Side-chain swaps in a nanobody against a DUF3630 family protein

The target was a DUF3630 family protein, with the sequence: MKIINTDTPINASEYADFLRQKLLPLFKERRQVELTFNIVNTDDSIEIQNTDIYDGFLFRFEFKGNEIDVIKSEHYTDDVNVLTLEDILNNLYMEFPGRDNISLIEEGS

The starting nanobody, numbered sequentially along its chain, was: QVQLVESGGGLVQAGGSLRLSCAASGFTEPIYIMAWYRQAPGKEREWVAAIYIRIGSIKYADSVKGRFTISRDNAKNTVYLQMNSLKPEDTAVYYCYVLTRSEYWGQGTQVTVSA

The two are predicted to dock like this:
């Protein structure tokens, strides 16, 4: 689990749109396979999933004001697509919330 | 050791048929996807057809729907591509693809469709 602390609150719906615009094309470019993901947005949460392939979410984001909790799947930890998504996500945090908005990133087990 | 062995490619006239096979061996983990991709000279690799193992679903690229049929033999981990009503634009190297926790590509088999 990763916890991203920000100086200003991040809106879940806005972040979901960001992921649809940035993550999905970057994944396609990186992997060059016919795979995509659904970005499922509810009130203060986002899940990245592909239920045709995987049982459950691959990543879940929980938006708690100035804190974003990023929960990686425990079922698919070493999966090539999960590792690829994780690498892209880690780079995308520097764009949104953005390096200037991030005060601290905590790594969890 | 994981191996993907493709066969069945060749030269055929337009309107003809070919059946590709991909024998998958050495897999110790669950298979999520068995699929075919193809790459024509000077083009990007494109997806053709896939079997989504967990849900038992089959999907085709629009360009091959109704002409191609993907199938598998679960006992042998073999995937097939029956290609009917072949067209010159189907000319490509066809690659077997298997997704588990990791991904695997075959070496490819050439399909050439002459006018």
């Amino acid at each position: 689990m990763k916890i991203i602390n920000t100086d200003t609150p991040i809106n879940a719906s806005e972040y979901a749109d960001f992921l649809r615009q940035k993550l999905l094309p970057l994944f396609k470019e990186r992997r060059q396979v016919e795979l995509t993901f659904n970005i499922v947005n509810t009130d203060d949460s986002i899940e990245i999933q592909n239920t045709d392939i995987y049982d459950g979410f691959l990543f879940r984001f929980e938006f708690k004001g100035n804190e974003i909790d990023v929960i990686k799947s425990e079922h698919y930890t070493d999966d090539v697509n999960v590792l690829t998504l994780e690498d892209i996500l880690n780079n995308l945090y520097m764009e949104f919330p953005g390096r200037d908005n991030i005060s601290l990133i905590e790594e969890g087990s | 050791q994981v191996q993907l062995v493709e066969s069945g490619g060749g030269l055929v006239q337009a309107g003809g048929s070919l059946r590709l096979s991909c024998a998958a061996s050495g897999f110790t983990e669950p298979i999520y996807i068995m699929a075919w991709y193809r790459q024509a000279p000077g083009k990007e690799r494109e997806w053709v057809a896939a079997i989504y193992i967990r849900i038992g679903s089959i999907k085709y690229a629009d360009s091959v729907k109704g002409r191609f049929t993907i199938s598998r033999d679960n006992a042998k981990n073999t995937v097939y591509l029956q290609m009917n009503s072949l067209k010159p634009e189907d000319t490509a190297v066809y690659y077997c693809y298997v997704l588990t926790r990791s991904e695997y590509w075959g070496q490819g088999t050439q399909v050439t469709v002459s006018a």

All structures and binding effects described here were computed, and none was measured.

The first variant combined I55Y in CDR2 with R101S in CDR3. I55 had rested against target D52, while R101 had formed a salt bridge with target D78 and a backbone hydrogen bond with V80. Predicted affinity decreased sharply, and no reliable complex emerged. Serine cannot make that salt bridge, though the bulky tyrosine may also have interfered.

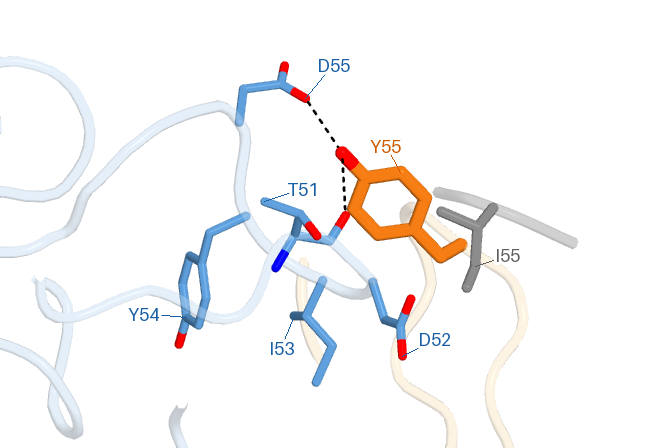
I55Y near target residues T51 to D55, with the old side chain gray, the new one orange and the target blue. Throughout, dashed lines are the polar contacts of just the one model drawn; the text goes by what most predictions agree on, which may be fewer bonds.

The next variant carried Y32L in CDR1, R54F in CDR2 and S102Y in CDR3. Y32 had contacted target I53 and Y54, and S102 had grazed V80. R54 had lain against target Y54 and D55, hydrogen-bonding to the backbone of T51 and Y54. The predicted effect was negative. L32 kept the old contacts, Y102 added none, and R101 stopped packing against target D78. F54 lay along the target loop without arginine's hydrogen bonds, a plausible cost.

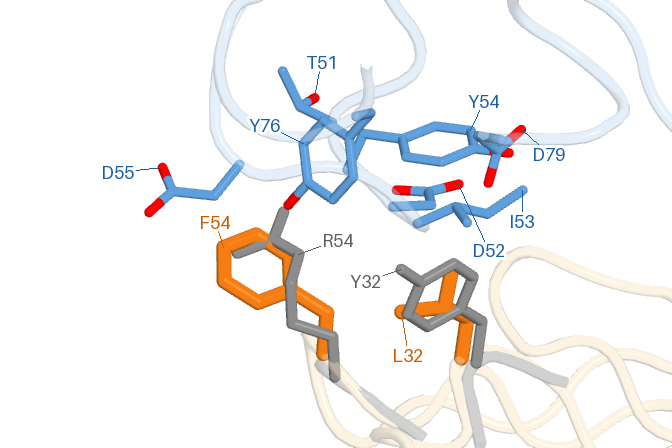
R54F and Y32L with target T51 to D55, Y76 and D79.

E29S changed a CDR1 residue with no lasting target contact, and R101K replaced the partner of target D78. This was a much poorer predicted binder, with no dependable pose. Lysine keeps the charge, so arginine's reach and forked hydrogen-bonding group may matter, although E29S was not tested separately.

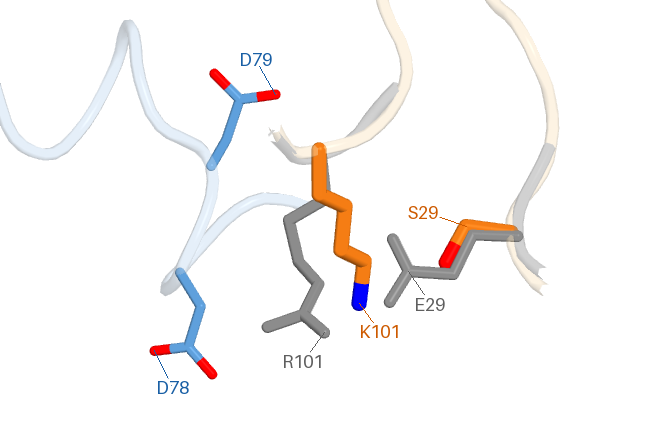
R101K and E29S laid onto the earlier design's pose, with target D78 and D79.

R54I, K59Y and S102I replaced the arginine bonded to the target backbone, a CDR2 lysine paired with target D52, and the serine beside V80. Predicted affinity fell steeply, and the binder could not be placed with confidence. Removing two positive charges facing an acidic loop was a likely cause.

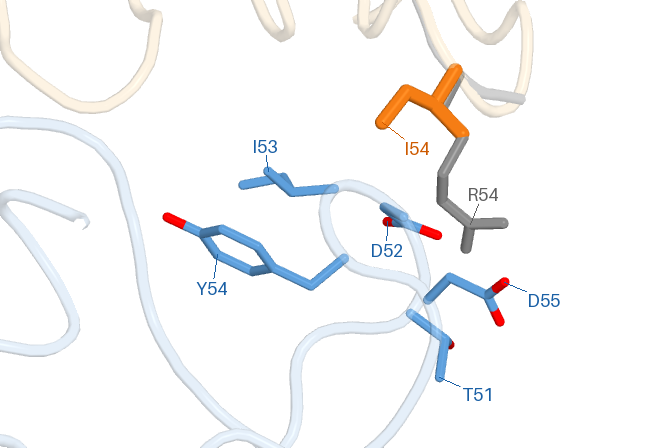
R54I laid onto the earlier design's pose, with target T51 to D55.

R54S and R101S shortened both interface arginines, while E103W in CDR3 replaced a glutamate salt-bridged to target R31. The predicted effect was strongly negative. No credible complex formed, perhaps because polar anchors were removed at three sites together.

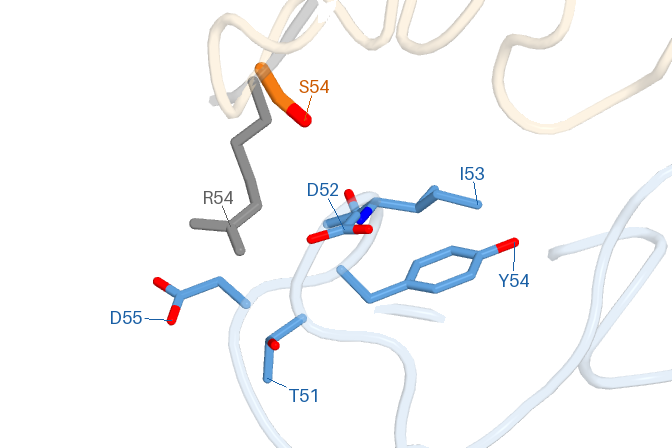
R54S laid onto the earlier design's pose, with target T51 to D55.

Y32L, at the residue touching target I53 and Y54, was next paired with I55T, at the residue against target D52. Predicted affinity increased, and this variant became the running best. L32 preserved its contacts, while T55 both touched D52 and hydrogen-bonded to it. A hydroxyl probably suits that carboxylate better than a hydrocarbon does, though the two swaps share the credit.

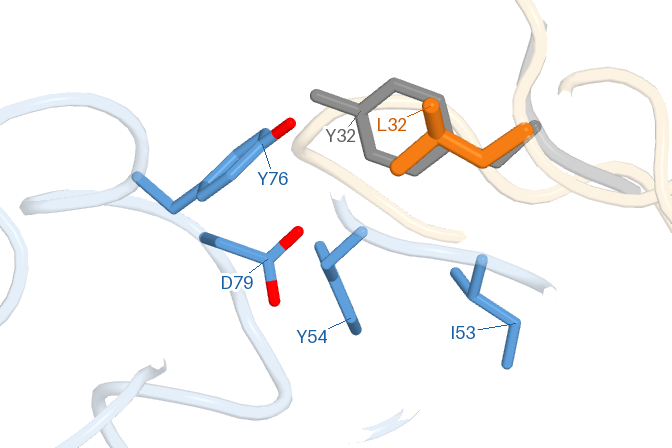
Y32L with target I53, Y54, Y76 and D79.

On this background came I33Y in CDR1, R54L in CDR2 and L99I in CDR3. I33 had contacted target I53, R54 had bonded to the T51 backbone, and L99 had brushed I53, Y54, V80 and N81. The result was a far poorer predicted binder without a reliable pose. Leucine cannot supply arginine's side-chain hydrogen bonds, which may explain part of the loss.

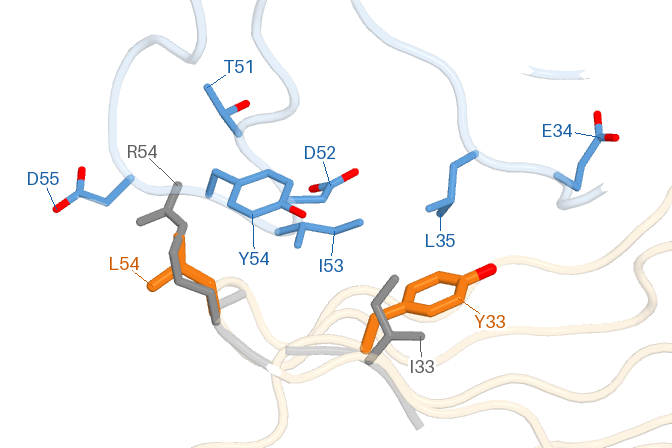
R54L and I33Y with target E34, L35 and T51 to D55.

L32V shortened the residue against target I53 and Y54. In CDR2, Y52F and S57A removed hydroxyls from a ring lying on target D52 and I53 and a serine just reaching D52. Predicted affinity dropped markedly, leaving no trustworthy complex. The earlier contacts do not explain so large an effect from such conservative swaps.

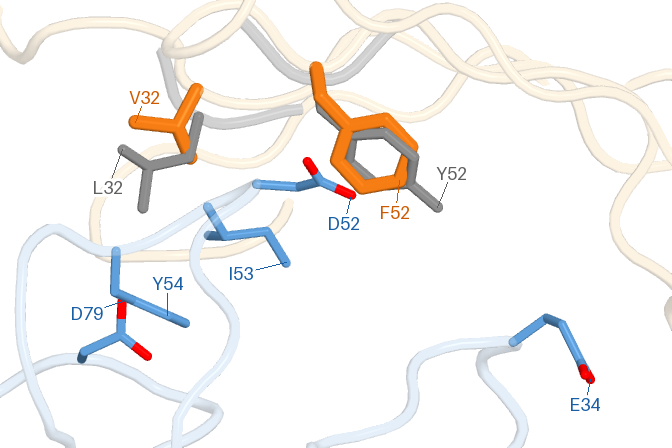
Y52F and L32V with target E34, D52, I53, Y54 and D79.

I33S and Y52T shrank two residues that contacted target I53, and L99F enlarged one that only skimmed it. The predicted effect was large and negative, and the pose was uncertain. Loss of nonpolar cover over I53 was a plausible reason.

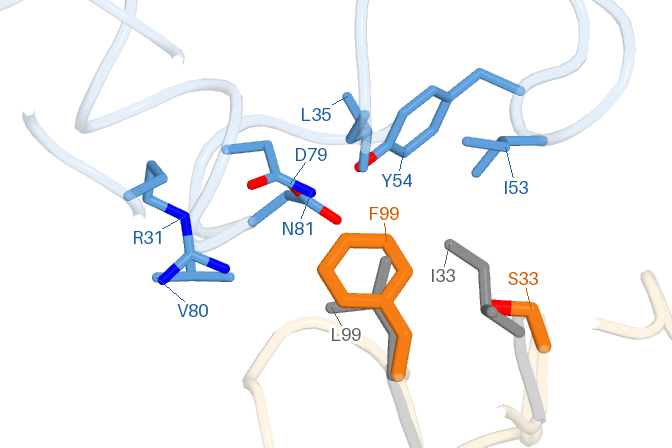
L99F and I33S laid onto the earlier design's pose, with target R31, L35, I53, Y54 and D79 to N81.

Three CDR3 swaps, Y97R, R101Q and S102A, altered the contact with target V33, the salt bridge to D78 and a glancing contact with V80. Predicted affinity decreased. The binder adopted a different pose, in which Q101 hydrogen-bonded to target D79 and N81 and touched V80, while R97 and A102 had no stable partner. The new bonds apparently did not make up for those lost.

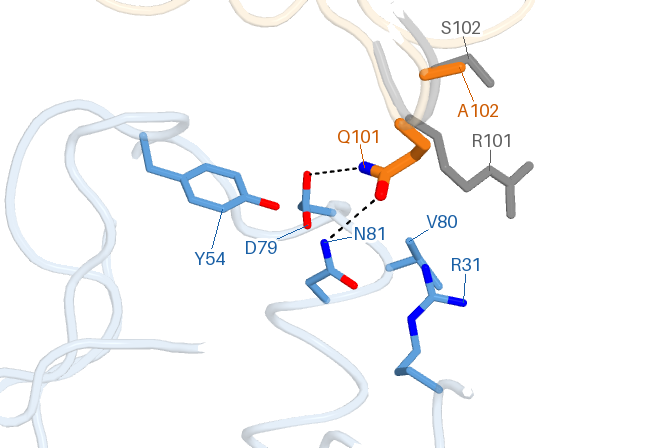
R101Q and S102A with target R31, Y54 and D79 to N81, the old binder laid onto the new pose.

E29F changed the noncontacting CDR1 residue, S102G the residue grazing target V80, and E103D the partner of target R31. The predicted effect was positive, and all three entered the running best. D103 kept the salt bridge, G102 still grazed V80, and F29 made no lasting contact. These largely unchanged contacts leave the gain unexplained.

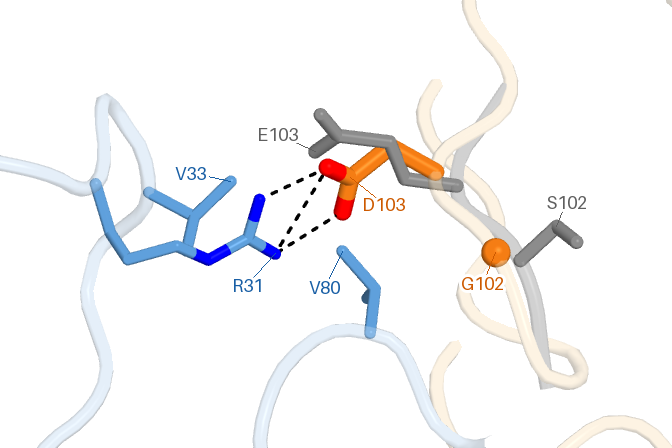
E103D and S102G with target R31, V33 and V80.

I58L in CDR2 and T100S in CDR3 changed residues without regular target contact. They accompanied L99Y, where leucine had only skimmed target I53, Y54 and D79 to N81. This was a better predicted binder and became the running best. Y99 lay against target D79 and N81, hydrogen-bonding to both and to the backbone of V80 and N81. Binder S57 gained contact with target D52, and binder W105 lost contact with V33. Since L58 and S100 stayed clear of the target, tyrosine's fit to this polar patch was the likeliest explanation.

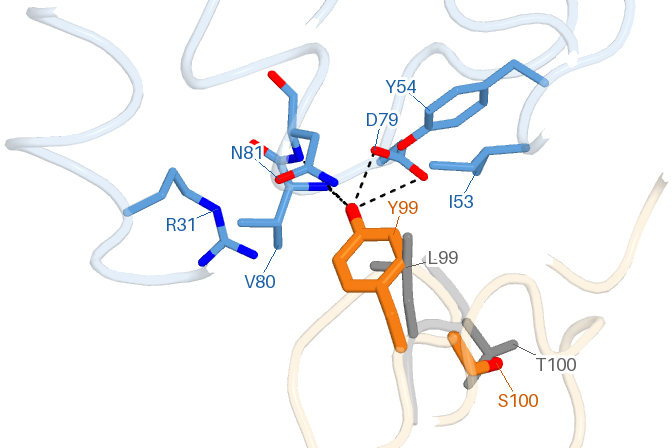
L99Y and T100S with target R31, I53, Y54 and D79 to N81.

Y52R replaced the ring on target D52 and I53. R54V replaced the arginine that now added a salt bridge with target D55 to its bonds with the loop backbone. Predicted affinity went down. R52 gained a salt bridge to D52 and V54 a backbone bond to it, but binder S57 lost contact there. Giving up the R54 bonds probably outweighed these gains.

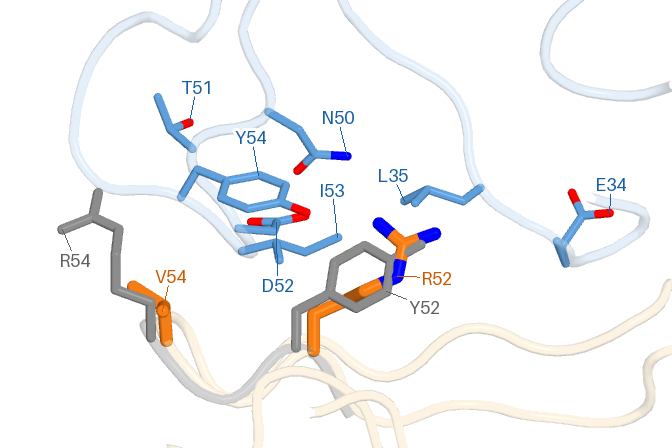
R54V and Y52R with target E34, L35 and N50 to Y54.

I33Y, R54M and Y97M changed residues contacting target I53, the T51 to D55 loop and V33, respectively. The variant was a poorer predicted binder. Y33 also reached target L35, but M97 scarcely met V33, and binder L32 and S57 lost their contacts with I53 and D52. M54 kept arginine's packing and bonded to D52 through its backbone, yet lacked the salt bridge, suggesting that packing alone was insufficient.

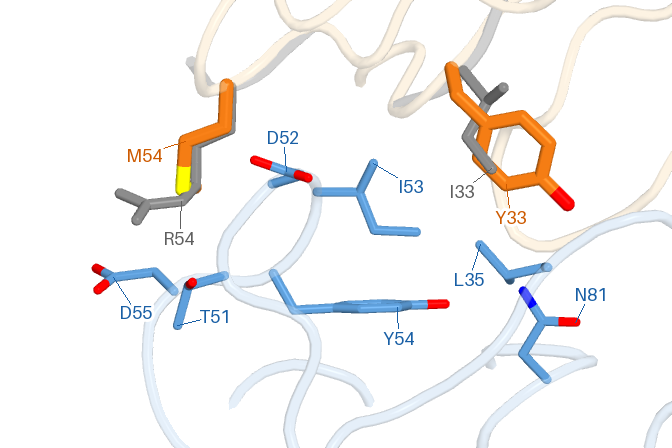
R54M and I33Y with target L35, T51 to D55 and N81.

Y52K and T55K put lysines in place of the ring on target D52 and I53 and the threonine hydrogen-bonded to D52. The predicted effect was negative. Both lysines touched D52 without forming a salt bridge, and the T55 bond and the S57 contact disappeared. Positive charge near this aspartate seemingly needed the right geometry to help.

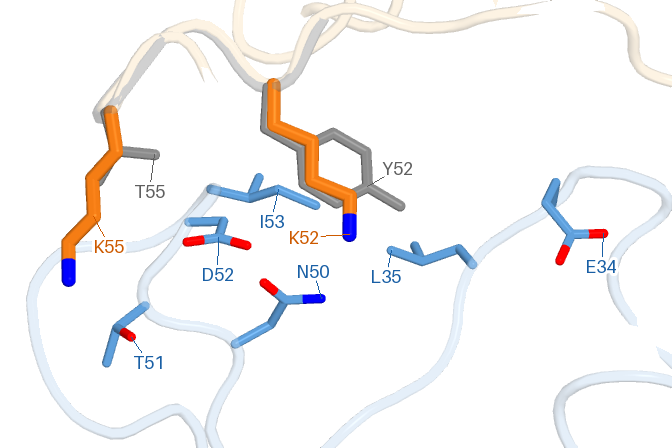
Y52K and T55K with target E34, L35 and N50 to I53.

T55Y, R101N and D103Y replaced the polar partners of target D52, D78 and R31. Predicted affinity decreased greatly, and no pose was convincing. The simultaneous loss of both CDR3 salt bridges was a probable contributor.

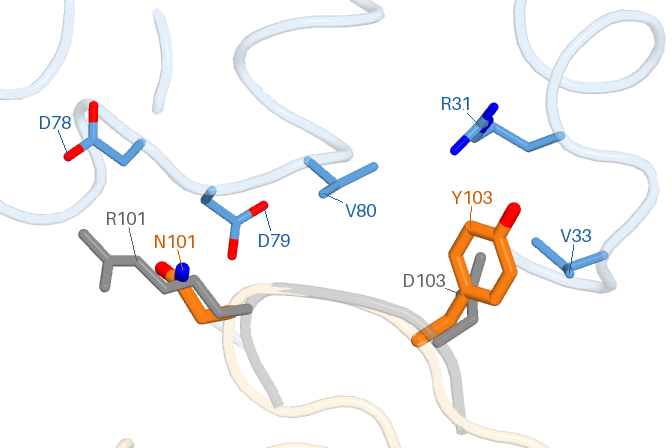
R101N and D103Y with target R31, V33 and D78 to V80.

Y52F, R101Y and G102K altered the ring on target D52 and I53, the arginine paired with D78 and the glycine beside V80. A poorer predicted binder resulted. F52 kept its contacts and K102 rested on V80, while binder S57 lost D52. Y101 touched D78 and D79 and retained the backbone bond to V80, which pointed to the missing salt bridge as a cost.

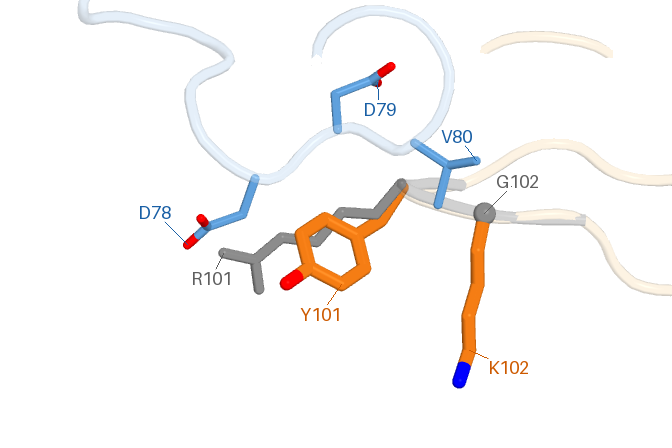
R101Y and G102K with target D78 to V80.

Y99F, G102N and D103F changed the tyrosine bonded to target D79, V80 and N81, the glycine beside V80 and the partner of R31. The predicted effect was strongly negative. F99 still touched that patch but made no hydrogen bonds, N102 only grazed V80, and F103 traded its salt bridge for packing against R31, V33 and V80. In CDR2, Y52 lost target I53, S57 lost D52, and T55 lost its hydrogen bond. Nonpolar contact appeared to be a poor substitute for the polar bonds.

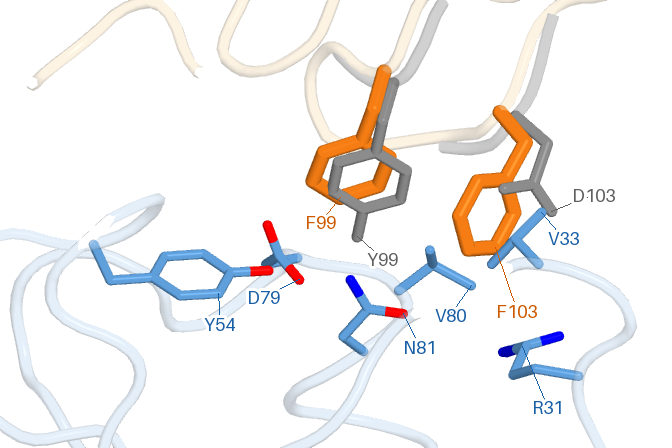
Y99F and D103F with target R31, V33, Y54 and D79 to N81.

R54L, Y97K and R101K replaced the partners of target D55, V33 and D78. Predicted affinity fell sharply, with no reliable complex. Each of these positions had also been changed in earlier unfavorable variants, so the cost could not be assigned to one.

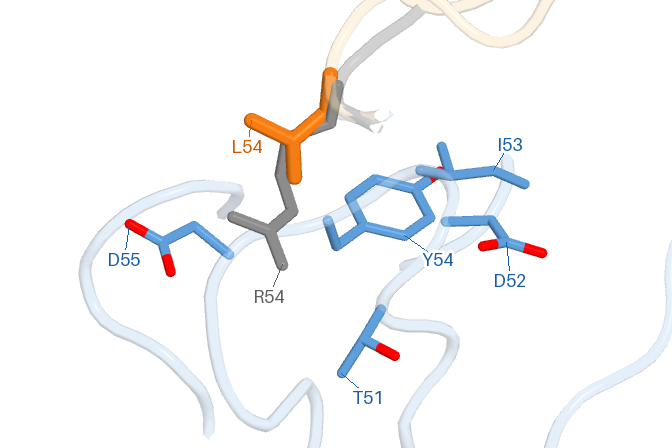
R54L with target T51 to D55.

The best design overall carried E29F, Y32L, I55T, I58L, L99Y, T100S, S102G and E103D. It was a far better predicted binder than the start, with a confidently modelled interface and the sequence: QVQLVESGGGLVQAGGSLRLSCAASGFTFPILIMAWYRQAPGKEREWVAAIYIRTGSLKYADSVKGRFTISRDNAKNTVYLQMNSLKPEDTAVYYCYVYSRGDYWGQGTQVTVSA

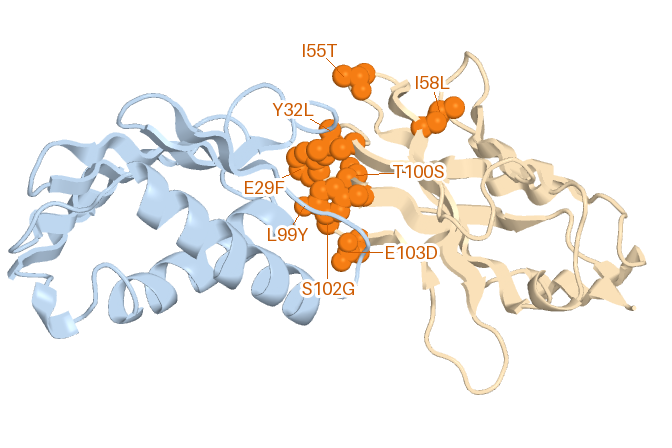
The final complex, with the target pale blue, the binder pale orange and the side chains that differ from the start as orange spheres.

The predictions favor a binder that meets this target's acidic loops with well-placed polar groups. They favor arginine at binder position 54 for target D55 and the neighboring backbone, and at 101 for D78. Every variant replacing either had lower predicted affinity, even with lysine at 101. Tyrosine at 99 suits target D79 to N81, an acidic residue at 103 suits R31, and T55 and K59 suit D52. Binder L32, I33 and Y52 cover target I53, Y97 covers V33, and framework Y37 and W47 meet E34.

The predictions disfavor trading these hydrogen bonds and salt bridges for nonpolar bulk, shrinking the side chains over I53, or adding positive charge near D52 without regard to geometry. Because every variant combined swaps, these preferences for individual positions remain inferences.